Researcher: The surface I want to understand belongs to a transcriptional regulator of the AsnC family from Pseudomonadota, and the chain we have may be only one domain of it. The binder, a small helical protein, covers a patch built from helices, strands and the loops between them. Much of that patch is greasy, with methionines and phenylalanines, but it also has charged side chains and stretches of reachable backbone. These are the two chains.

Target: MTFIVMVELERERIDQLDAFRRIVRKEVQVQQCYYVTGEADFTLICTARNMADFEALTQRLFFENANVRRFRTSVVMDRAKVGLSVSTEEE

Starting binder: SRPPESPAERMRRVARLLSGYVSDETRRRLEELARRAAGGDRRALSELISFVTNSYFFKRIAAASRGRDREIVERFRAEVLEIFDELIDRIRRR

This is the structural model for those sequences.
Amino acid sequence: MTFIVMVELERERIDQLDAFRRIVRKEVQVQQCYYVTGEADFTLICTARNMADFEALTQRLFFENANVRRFRTSVVMDRAKVGLSVSTEEE
Amino acid sequence: SRPPESPAERMRRVARLLSGYVSDETRRRLEELARRAAGGDRRALSELISFVTNSYFFKRIAAASRGRDREIVERFRAEVLEIFDELIDRIRRR
């Protein structure tokens, strides 16, 4: 199962952003992590076997992290297209 | 005496475990979201999952807990995660 998770932090100093990135990089179930504009600070792409496995992942990433204010989750119903390439060719 | 519970019926029963720990409004919201999700409403399913899995929700419940209340919260959590798997599977089947 694939999950999109929007994460809000309490504190956003550079050292605290780097601390969050380090936690995320160690977690094999976090496939992608983006520092974003908007309401959330980070957007994660996570994988889990089922909802219980995902809930356990959220405990490791968020409940045990005092700097996470809240997170919001969307379940990916279908991966219609996956890619990140950006064309570098001229017009 | 009755047929096996639907996911919406199971959520209604399981949400009653939280009576006295959350407002009636919150409990009714959970039941409503589960009913709509059981009918195929993906937005309702997403709202329900985010509501239950968000640390804000569990911090609110834990702060209201007394004695054995922690066991009740964990039982609710375990049952609702199974309901979520079934709701997701129903929406994906076609």

What holds them together at the outset?

Modeller: Mostly the binder's third and fifth helices. On helix 3, Ile49 rests on target Met51, and Ser50 hydrogen-bonds to the backbone of target Thr73. Just after it, Asn54 reaches the backbone of target Phe71. On helix 5, Arg77 pairs with target Glu55, Leu81, Phe84, Asp85 and Ile88 gather around target Met51, and Ile91 and Arg92 meet target Met77. Keep in mind that the structures are predicted and the binding verdicts are computed from their interfaces; nothing here is measured.

Researcher: Start with Asp85→Leu, on helix 5. Asp85 hydrogen-bonds to the backbone of target Met51 and lies against its side chain. Is this binder improved by the mutation?

Modeller: It appears not; predicted binding worsens by a large margin, and the starting design stays the best so far. The model gives no trustworthy placement for this candidate, so there are no new contacts to read. A likely reason is that leucine, being nonpolar, cannot replace aspartate's hydrogen bond.

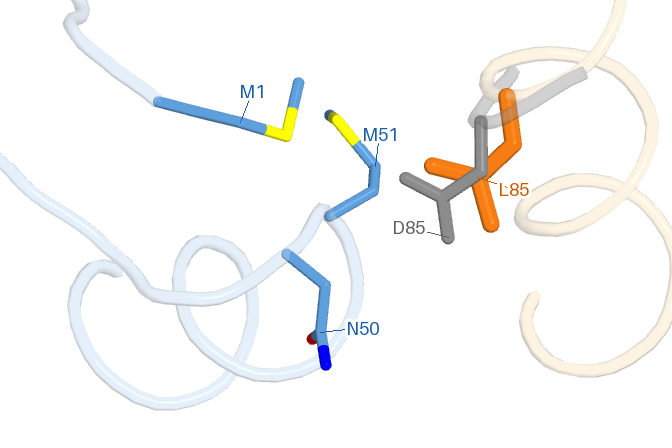
Asp85→Leu beside target Met1, Asn50 and Met51, with the old side chain in gray, the new one in orange and the target's residues in blue. In every panel, a dashed line is a polar contact in that particular model; the discussion ignores those that don't recur across predictions.

Researcher: I'm tempted to drop Leu81→Phe + Phe84→Tyr from the panel. Both sit on helix 5: Leu81 covers target Met51, Ala52 and Glu55, and Phe84 covers Met51. Would that mean missing a better binder?

Modeller: No, drop it; predicted binding declines steeply, and the starting design remains the reference. Again the complex isn't placed with confidence. The extra bulk at 81 or the added hydroxyl at 84 may fit the greasy surface poorly, but the pair can't say which matters.

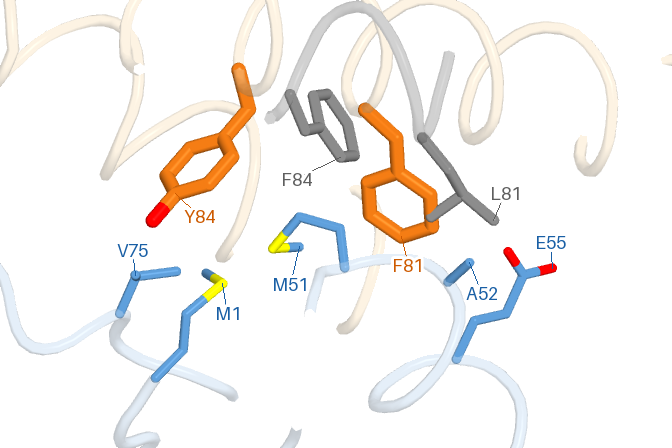
Leu81→Phe and Phe84→Tyr, with target Met1, Met51, Ala52, Glu55 and Val75.

Researcher: Now Arg92→Leu, near the end of helix 5. Arg92 hydrogen-bonds to the backbone of target Val76 and lies along target Met77. If this mutation were adopted, would it be worth keeping for binding purposes?

Modeller: No, predicted binding falls a long way with it, so it isn't carried forward. With no reliable pose, the leucine's contacts are unknown. Leucine has neither arginine's charge nor its hydrogen-bonding ability, which probably hurts here.

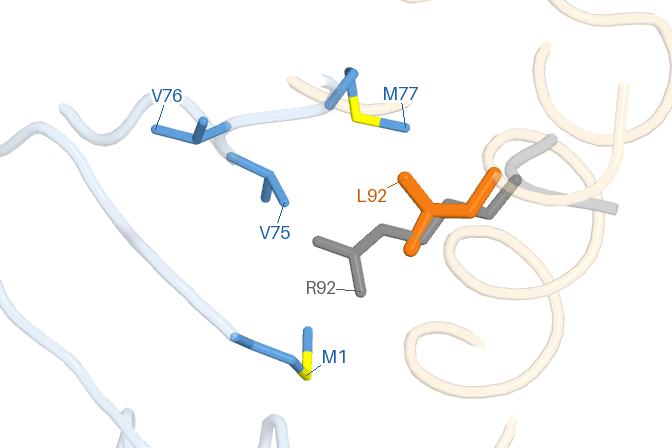
Arg92→Leu, with target Met1, Val75, Val76 and Met77.

Researcher: On helix 3, Ile49 sits against target Met51. Could you give me your best estimate of whether Ile49→Gly strengthens, weakens or preserves binding to the target?

Modeller: Weakens, by this estimate, and severely; the starting design still leads. The prediction doesn't settle on a dependable arrangement. Glycine has no side chain to cover Met51, which is the likely trouble.

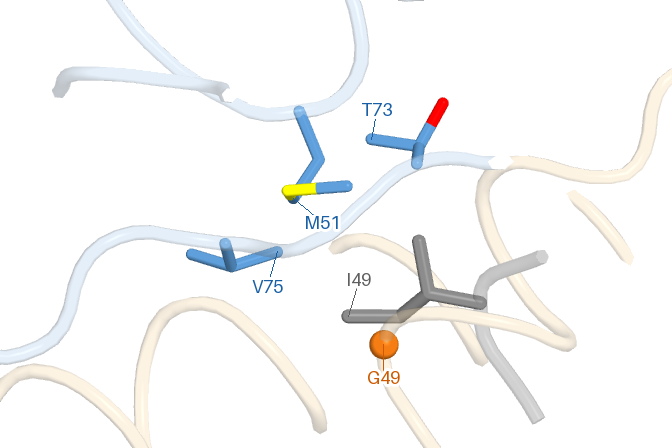
Ile49→Gly, with target Met51, Thr73 and Val75.

Researcher: Next is Arg42→Phe + Arg92→Leu. Arg42, on helix 3, makes only marginal contact with target Met77, while Arg92 has the Val76 backbone bond and the Met77 contact. Should I expect this pair to leave binding to the target intact, or change it?

Modeller: Change it, for the worse, and by a lot in the prediction. The pair is set aside, with its contacts unreadable for want of a firm pose. Arg92→Leu does similar damage alone, so it may account for much of this; the effect of Phe42 stays unknown.

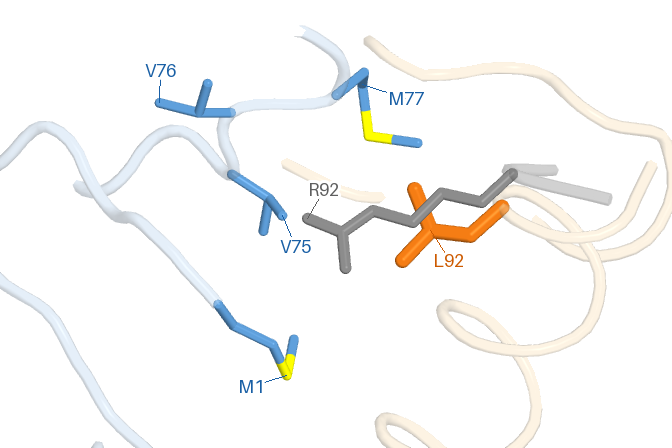
Arg92→Leu from the paired candidate, with target Met1, Val75, Val76 and Met77.

Researcher: Lys59 is on helix 4 and has no lasting contact with the target. True or false: compared with the best design so far, Lys59→Val changes binding to the target very little.

Modeller: True, as far as the prediction goes, and the starting design is kept. Val59 does gain a contact, settling against target Phe63. Two nonpolar side chains meeting is reasonable chemistry, but this one seems to add little.

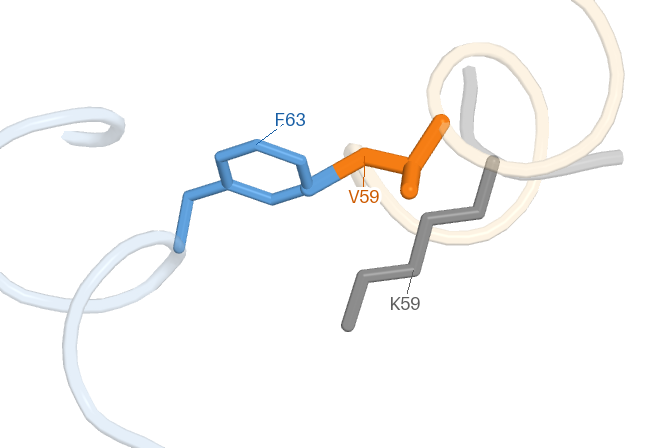
Lys59→Val beside target Phe63, with the old binder laid onto the new pose.

Researcher: Back to helix 5 and Leu81, this time as a single mutation, Leu81→Val. The leucine covers target Met51, Ala52 and Glu55. Is this binder improved by it?

Modeller: It appears not; predicted binding worsens, though this time the pose can be read. The starting design stays in front. Val81 touches the same three target residues, so the contact list doesn't explain the loss. Valine is smaller, and may simply fill the space less well.

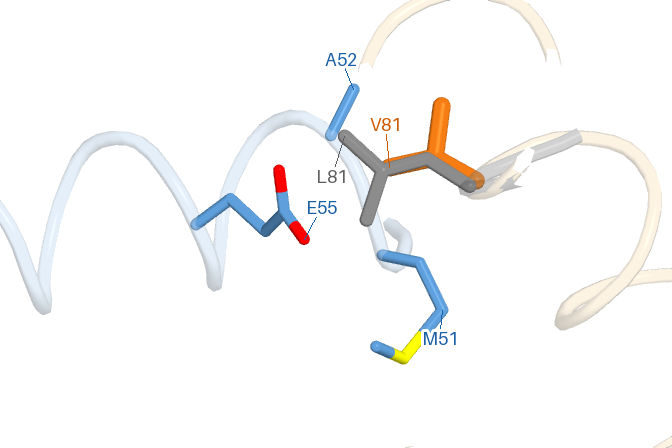
Leu81→Val, with target Met51, Ala52 and Glu55.

Researcher: I'm tempted to drop Ser55→Arg from the panel. Ser55 begins helix 4 and has no steady partner on the target. Would that mean missing a better binder?

Modeller: No, it is predicted to bind about the same, and it isn't carried forward. Arg55 does find new partners: it lies on target Phe63 and hydrogen-bonds to the backbone of target Val68. Meanwhile the binder's Asn54 loses its bond to the backbone of target Phe71, so gain and loss may roughly cancel.

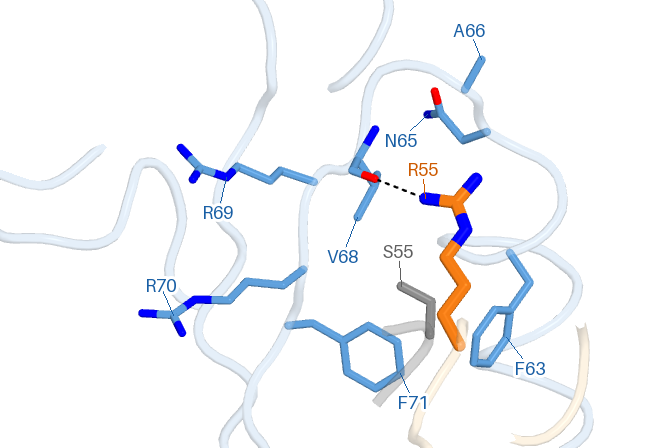
Ser55→Arg near target Phe63, Asn65, Val68 and Phe71, with neighboring target residues.

Researcher: Consider Thr53→Leu, at the end of helix 3. Thr53 only grazes target Met51, Phe71 and Thr73. If it were adopted, would it be worth keeping for binding purposes?

Modeller: Yes, predicted binding improves with it, and this candidate becomes the best design so far. Leu53 now sits firmly against target Phe54, Glu55 and Phe71. Its larger, greasier side chain probably suits the two phenylalanines better than threonine does.

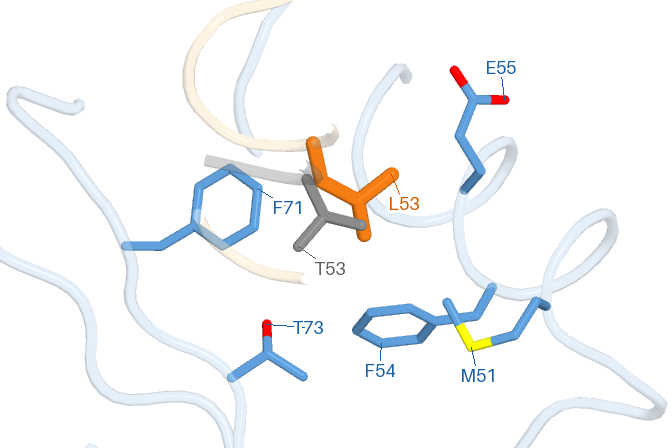
Thr53→Leu, with target Met51, Phe54, Glu55, Phe71 and Thr73.

Researcher: With Leu53 in place, I turn to Phe84→Leu on helix 5. Phe84 rests on target Met51. Could you give me your best estimate of whether this mutation strengthens, weakens or preserves binding to the target?

Modeller: Preserves it, by this estimate, so the design with Leu53 stands unchanged. Leu84 still covers Met51, and the binder's Leu53 now touches that methionine too. Either nonpolar side chain seems able to do the job at 84.

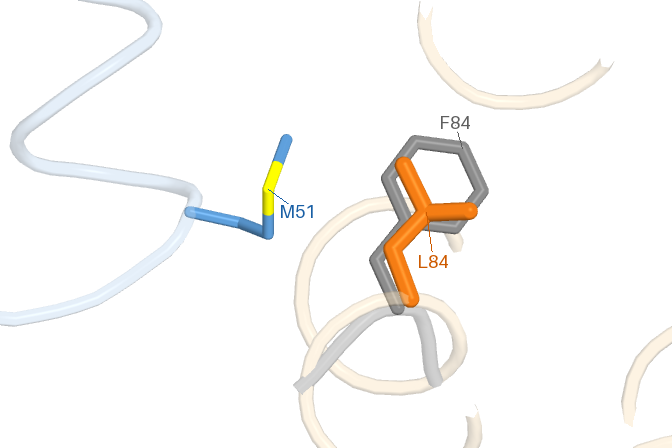
Phe84→Leu beside target Met51.

Researcher: Then Ile49→Leu + Tyr56→His. In the current best, Ile49 touches target Met51 and Thr73 from helix 3. Tyr56, on helix 4, packs against target Phe63 and hydrogen-bonds to its backbone. Should I expect the pair to leave binding to the target intact, or change it?

Modeller: Change it, for the worse, in the prediction; the best design so far keeps Ile49 and Tyr56. Leu49 holds on to Met51 but not Thr73, and His56 has no lasting contact. The binder's Ser50 also loses its bond to the Thr73 backbone. Those losses together probably explain the decline, but the two mutations can't be separated.

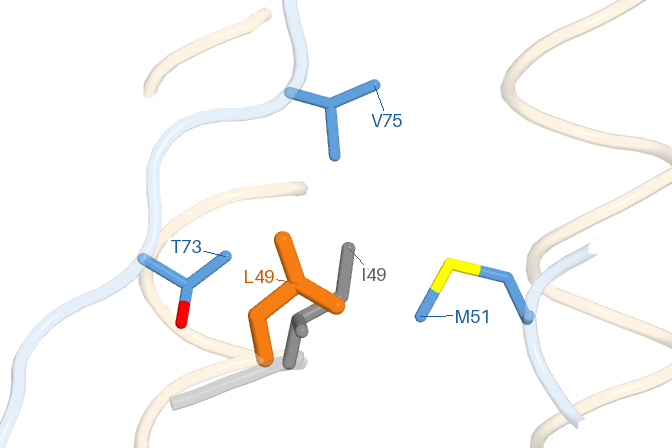
Ile49→Leu, with target Met51, Thr73 and Val75.

Researcher: Next, Lys59→Pro + Arg92→Phe. Lys59 on helix 4 now hydrogen-bonds to target Gln59 and lies against it and target Phe63. Arg92 on helix 5 still bonds to the Val76 backbone and covers target Met77. True or false: compared with the best design so far, the pair changes binding to the target very little.

Modeller: False; predicted binding deteriorates, and neither mutation is kept. Pro59 scarcely meets Phe63, while Phe92 stays on Met77 without the bond to Val76. Both replacements give up a positive charge and a polar contact, a plausible cause, though the share owed to each is unknown.

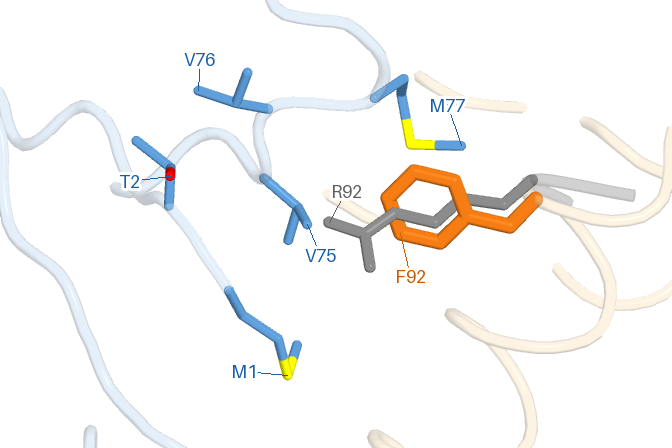
Arg92→Phe, with target Met1, Thr2, Val75, Val76 and Met77.

Researcher: Now Ser50→Asn + Phe58→Lys. Ser50 on helix 3 hydrogen-bonds to the backbone of target Thr73; Phe58 on helix 4 has no steady contact. Is this binder improved by the pair?

Modeller: It appears so; predicted binding improves, and both mutations join Leu53 in the new best design so far. Asn50 keeps the Thr73 backbone bond and also packs against target Arg72 and Thr73. Lys58 forms a salt bridge with target Glu55 and lies on target Phe63, which the binder's Ser55 now touches as well. In exchange, Asn54 lets go of Phe71 and Tyr56 no longer packs on Phe63. The attraction between Lys58 and Glu55 is a likely help, but the pair doesn't show which mutation contributes more.

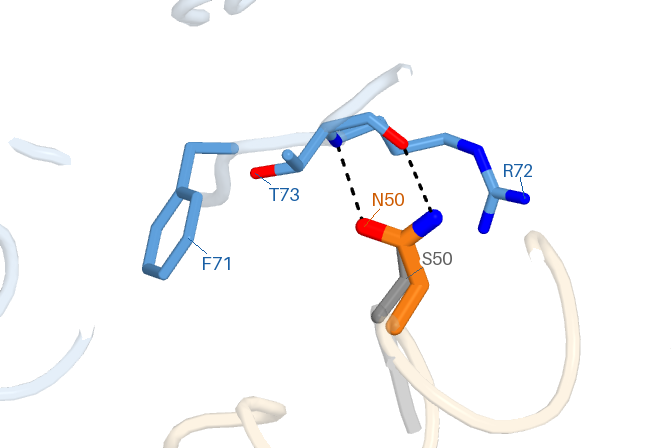
Ser50→Asn, with target Phe71, Arg72 and Thr73.

Researcher: I'm tempted to drop Ser55→Arg + Arg92→Lys from the panel. Ser55, on helix 4, now touches target Phe63. Arg92, on helix 5, has its usual bond to the Val76 backbone and its contact with target Met77. Would that mean missing a better binder?

Modeller: Yes, keep it; it is predicted to bind better, and both mutations enter the best design so far. Arg55 stays on Phe63 and hydrogen-bonds to the backbone of target Phe62, Asn65 and Val68. Lys92 keeps Met77 and the positive charge, but not the bond to Val76. The new bonds from Arg55 may drive the gain. Still, Ser55→Arg alone made little difference in the starting design, so the credit stays with the pair.

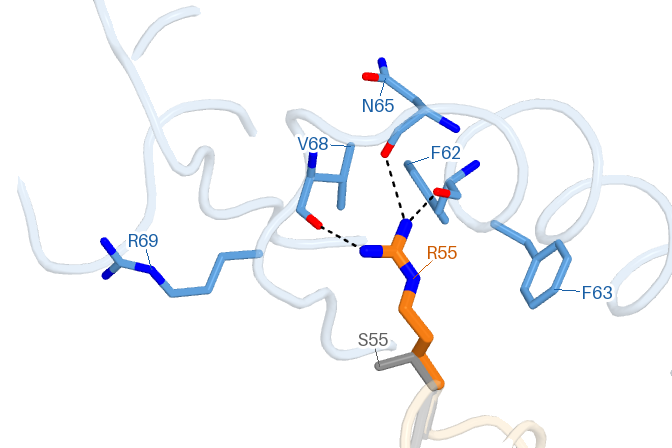
Ser55→Arg, with target Phe62, Phe63, Asn65, Val68 and Arg69.

Researcher: Take Asn54→Ser + Phe84→Ile. Asn54, in the loop after helix 3, no longer has a steady contact, and Phe84 on helix 5 covers target Met51. If the pair were adopted, would it be worth keeping for binding purposes?

Modeller: Not especially; predicted binding barely changes, and the best design so far stays as it is. Ser54 only brushes target Phe63. Ile84 still covers Met51, joined there by the binder's Leu53, which fits the idea that 84 mainly needs a nonpolar side chain. Arg55 loses its bonds to the backbone of Phe62 and Asn65, and the contacts don't show why that costs so little.

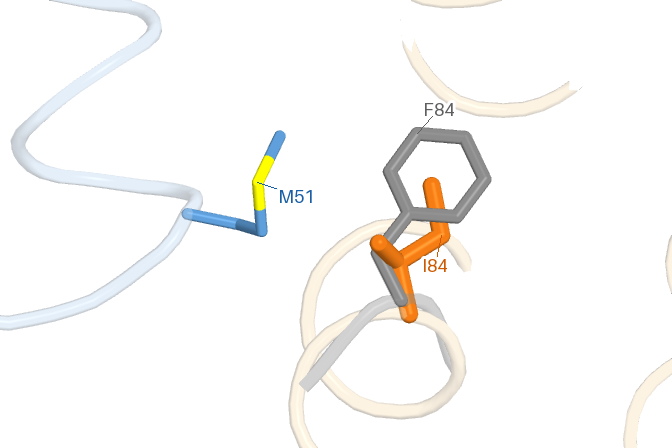
Phe84→Ile beside target Met51.

Researcher: What about Tyr56→Asp + Glu71→Ala? Tyr56 on helix 4 and Glu71 on helix 5 both lack steady target contacts in the current best. Could you give me your best estimate of whether the pair strengthens, weakens or preserves binding to the target?

Modeller: Preserves it, by this estimate, and the current best is retained. Neither Asp56 nor Ala71 gains a lasting contact. Exchanging side chains that don't engage the target would be expected to matter little.

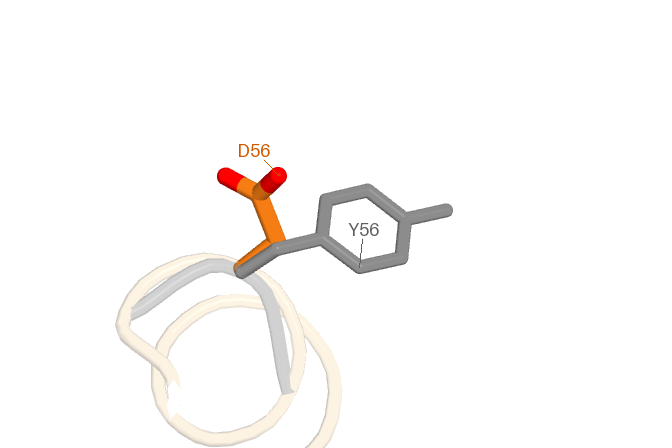
Tyr56→Asp, at a position with no target residue close by.

Researcher: Next is Asn50→Phe + Arg55→Gln. Asn50, on helix 3, touches target Arg72 and Thr73 and bonds to the Thr73 backbone. Arg55, on helix 4, lies on target Phe63 and bonds to the backbone of Phe62, Asn65 and Val68. Should I expect the pair to leave binding to the target intact, or change it?

Modeller: Change it, for the worse, and drastically in the prediction; Asn50 and Arg55 stay. The binder shifts on the target. Phe50 lies against target Thr73 and Ser74, and Gln55 has no steady contact. The binder's Asn54 picks up Arg72 and the Thr73 backbone, and Leu53 gains Thr73 but loses Phe54 and Glu55. Ile49 also comes away from Met51. Phenylalanine's side chain can't hydrogen-bond and glutamine lacks arginine's charge, so either could contribute; the blame can't be divided.

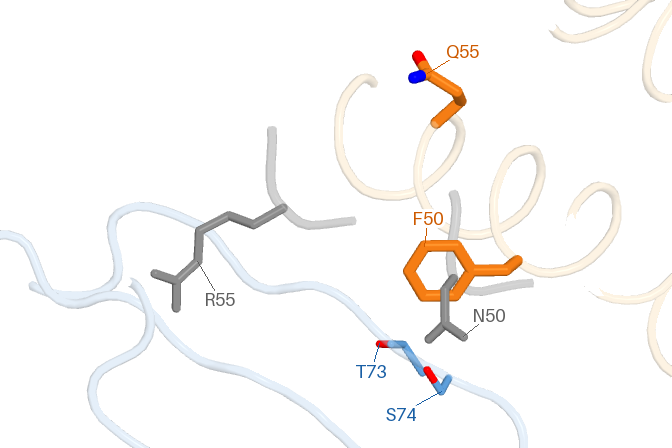
Asn50→Phe + Arg55→Gln near target Thr73 and Ser74, with the old binder laid onto the new pose.

Researcher: Gly20 lies in a loop and has no steady target contact. True or false: compared with the best design so far, Gly20→Pro changes binding to the target very little.

Modeller: True, by the prediction, and Gly20 is kept. Pro20 makes no steady contact either. That fits a position which takes no direct part in the interface.

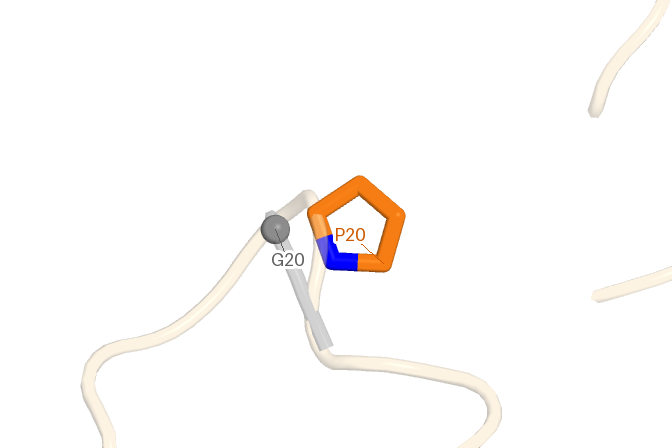
Gly20→Pro, in a loop with no target residue close by.

Researcher: Which design stands at the end, then?

Modeller: The one carrying Ser50→Asn + Thr53→Leu + Ser55→Arg + Phe58→Lys + Arg92→Lys. It is predicted to bind far better than the starting design, and its modelled interface is confident.

Final binder: SRPPESPAERMRRVARLLSGYVSDETRRRLEELARRAAGGDRRALSELINFVLNRYFKKRIAAASRGRDREIVERFRAEVLEIFDELIDRIKRR

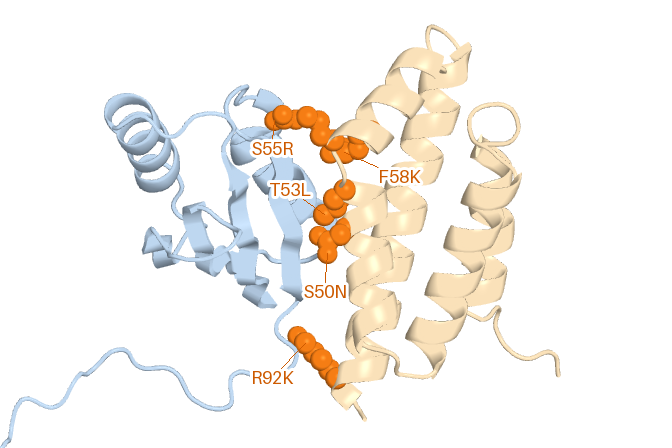
The whole final complex, with the target in pale blue, the binder in pale orange and the side chains that differ from the start as orange spheres.

Researcher: So what does this target want from a binder?

Modeller: The predictions favor a greasy core around target Met51, ringed by well-placed polar and charged side chains. In the core, position 81 favors leucine: valine alone is worse, and phenylalanine fares badly in a pair. Position 49 needs a real nonpolar side chain, since glycine fails badly; isoleucine is the safe choice, as leucine is tried only alongside another mutation. Position 84 is more tolerant, with phenylalanine, leucine and probably isoleucine all serving. Leucine at 53 extends this core onto target Phe54 and is the one gain that a single mutation isolates. Ile88 and Ile91 also cover greasy target residues, but no candidate tests them.

Around the core, Asp85 should stay, because its bond to the Met51 backbone looks hard to replace with a nonpolar side chain. Asn50 suits the Thr73 backbone, Lys58 suits target Glu55, and Arg55 suits the backbone around Phe62 to Val68, though their gains all come from pairs. Arg77 also pairs with Glu55 and is untested. Position 92 favors a positive charge: leucine is much worse there, phenylalanine is worse in a pair, and lysine belongs to a pair that improves.

What to avoid, then, is trading the polar contacts at 85 or 92 for grease, or trimming the side chains at 49 and 81. Nor does a new contact guarantee a gain: Val59 finds Phe63 and predicted binding hardly moves.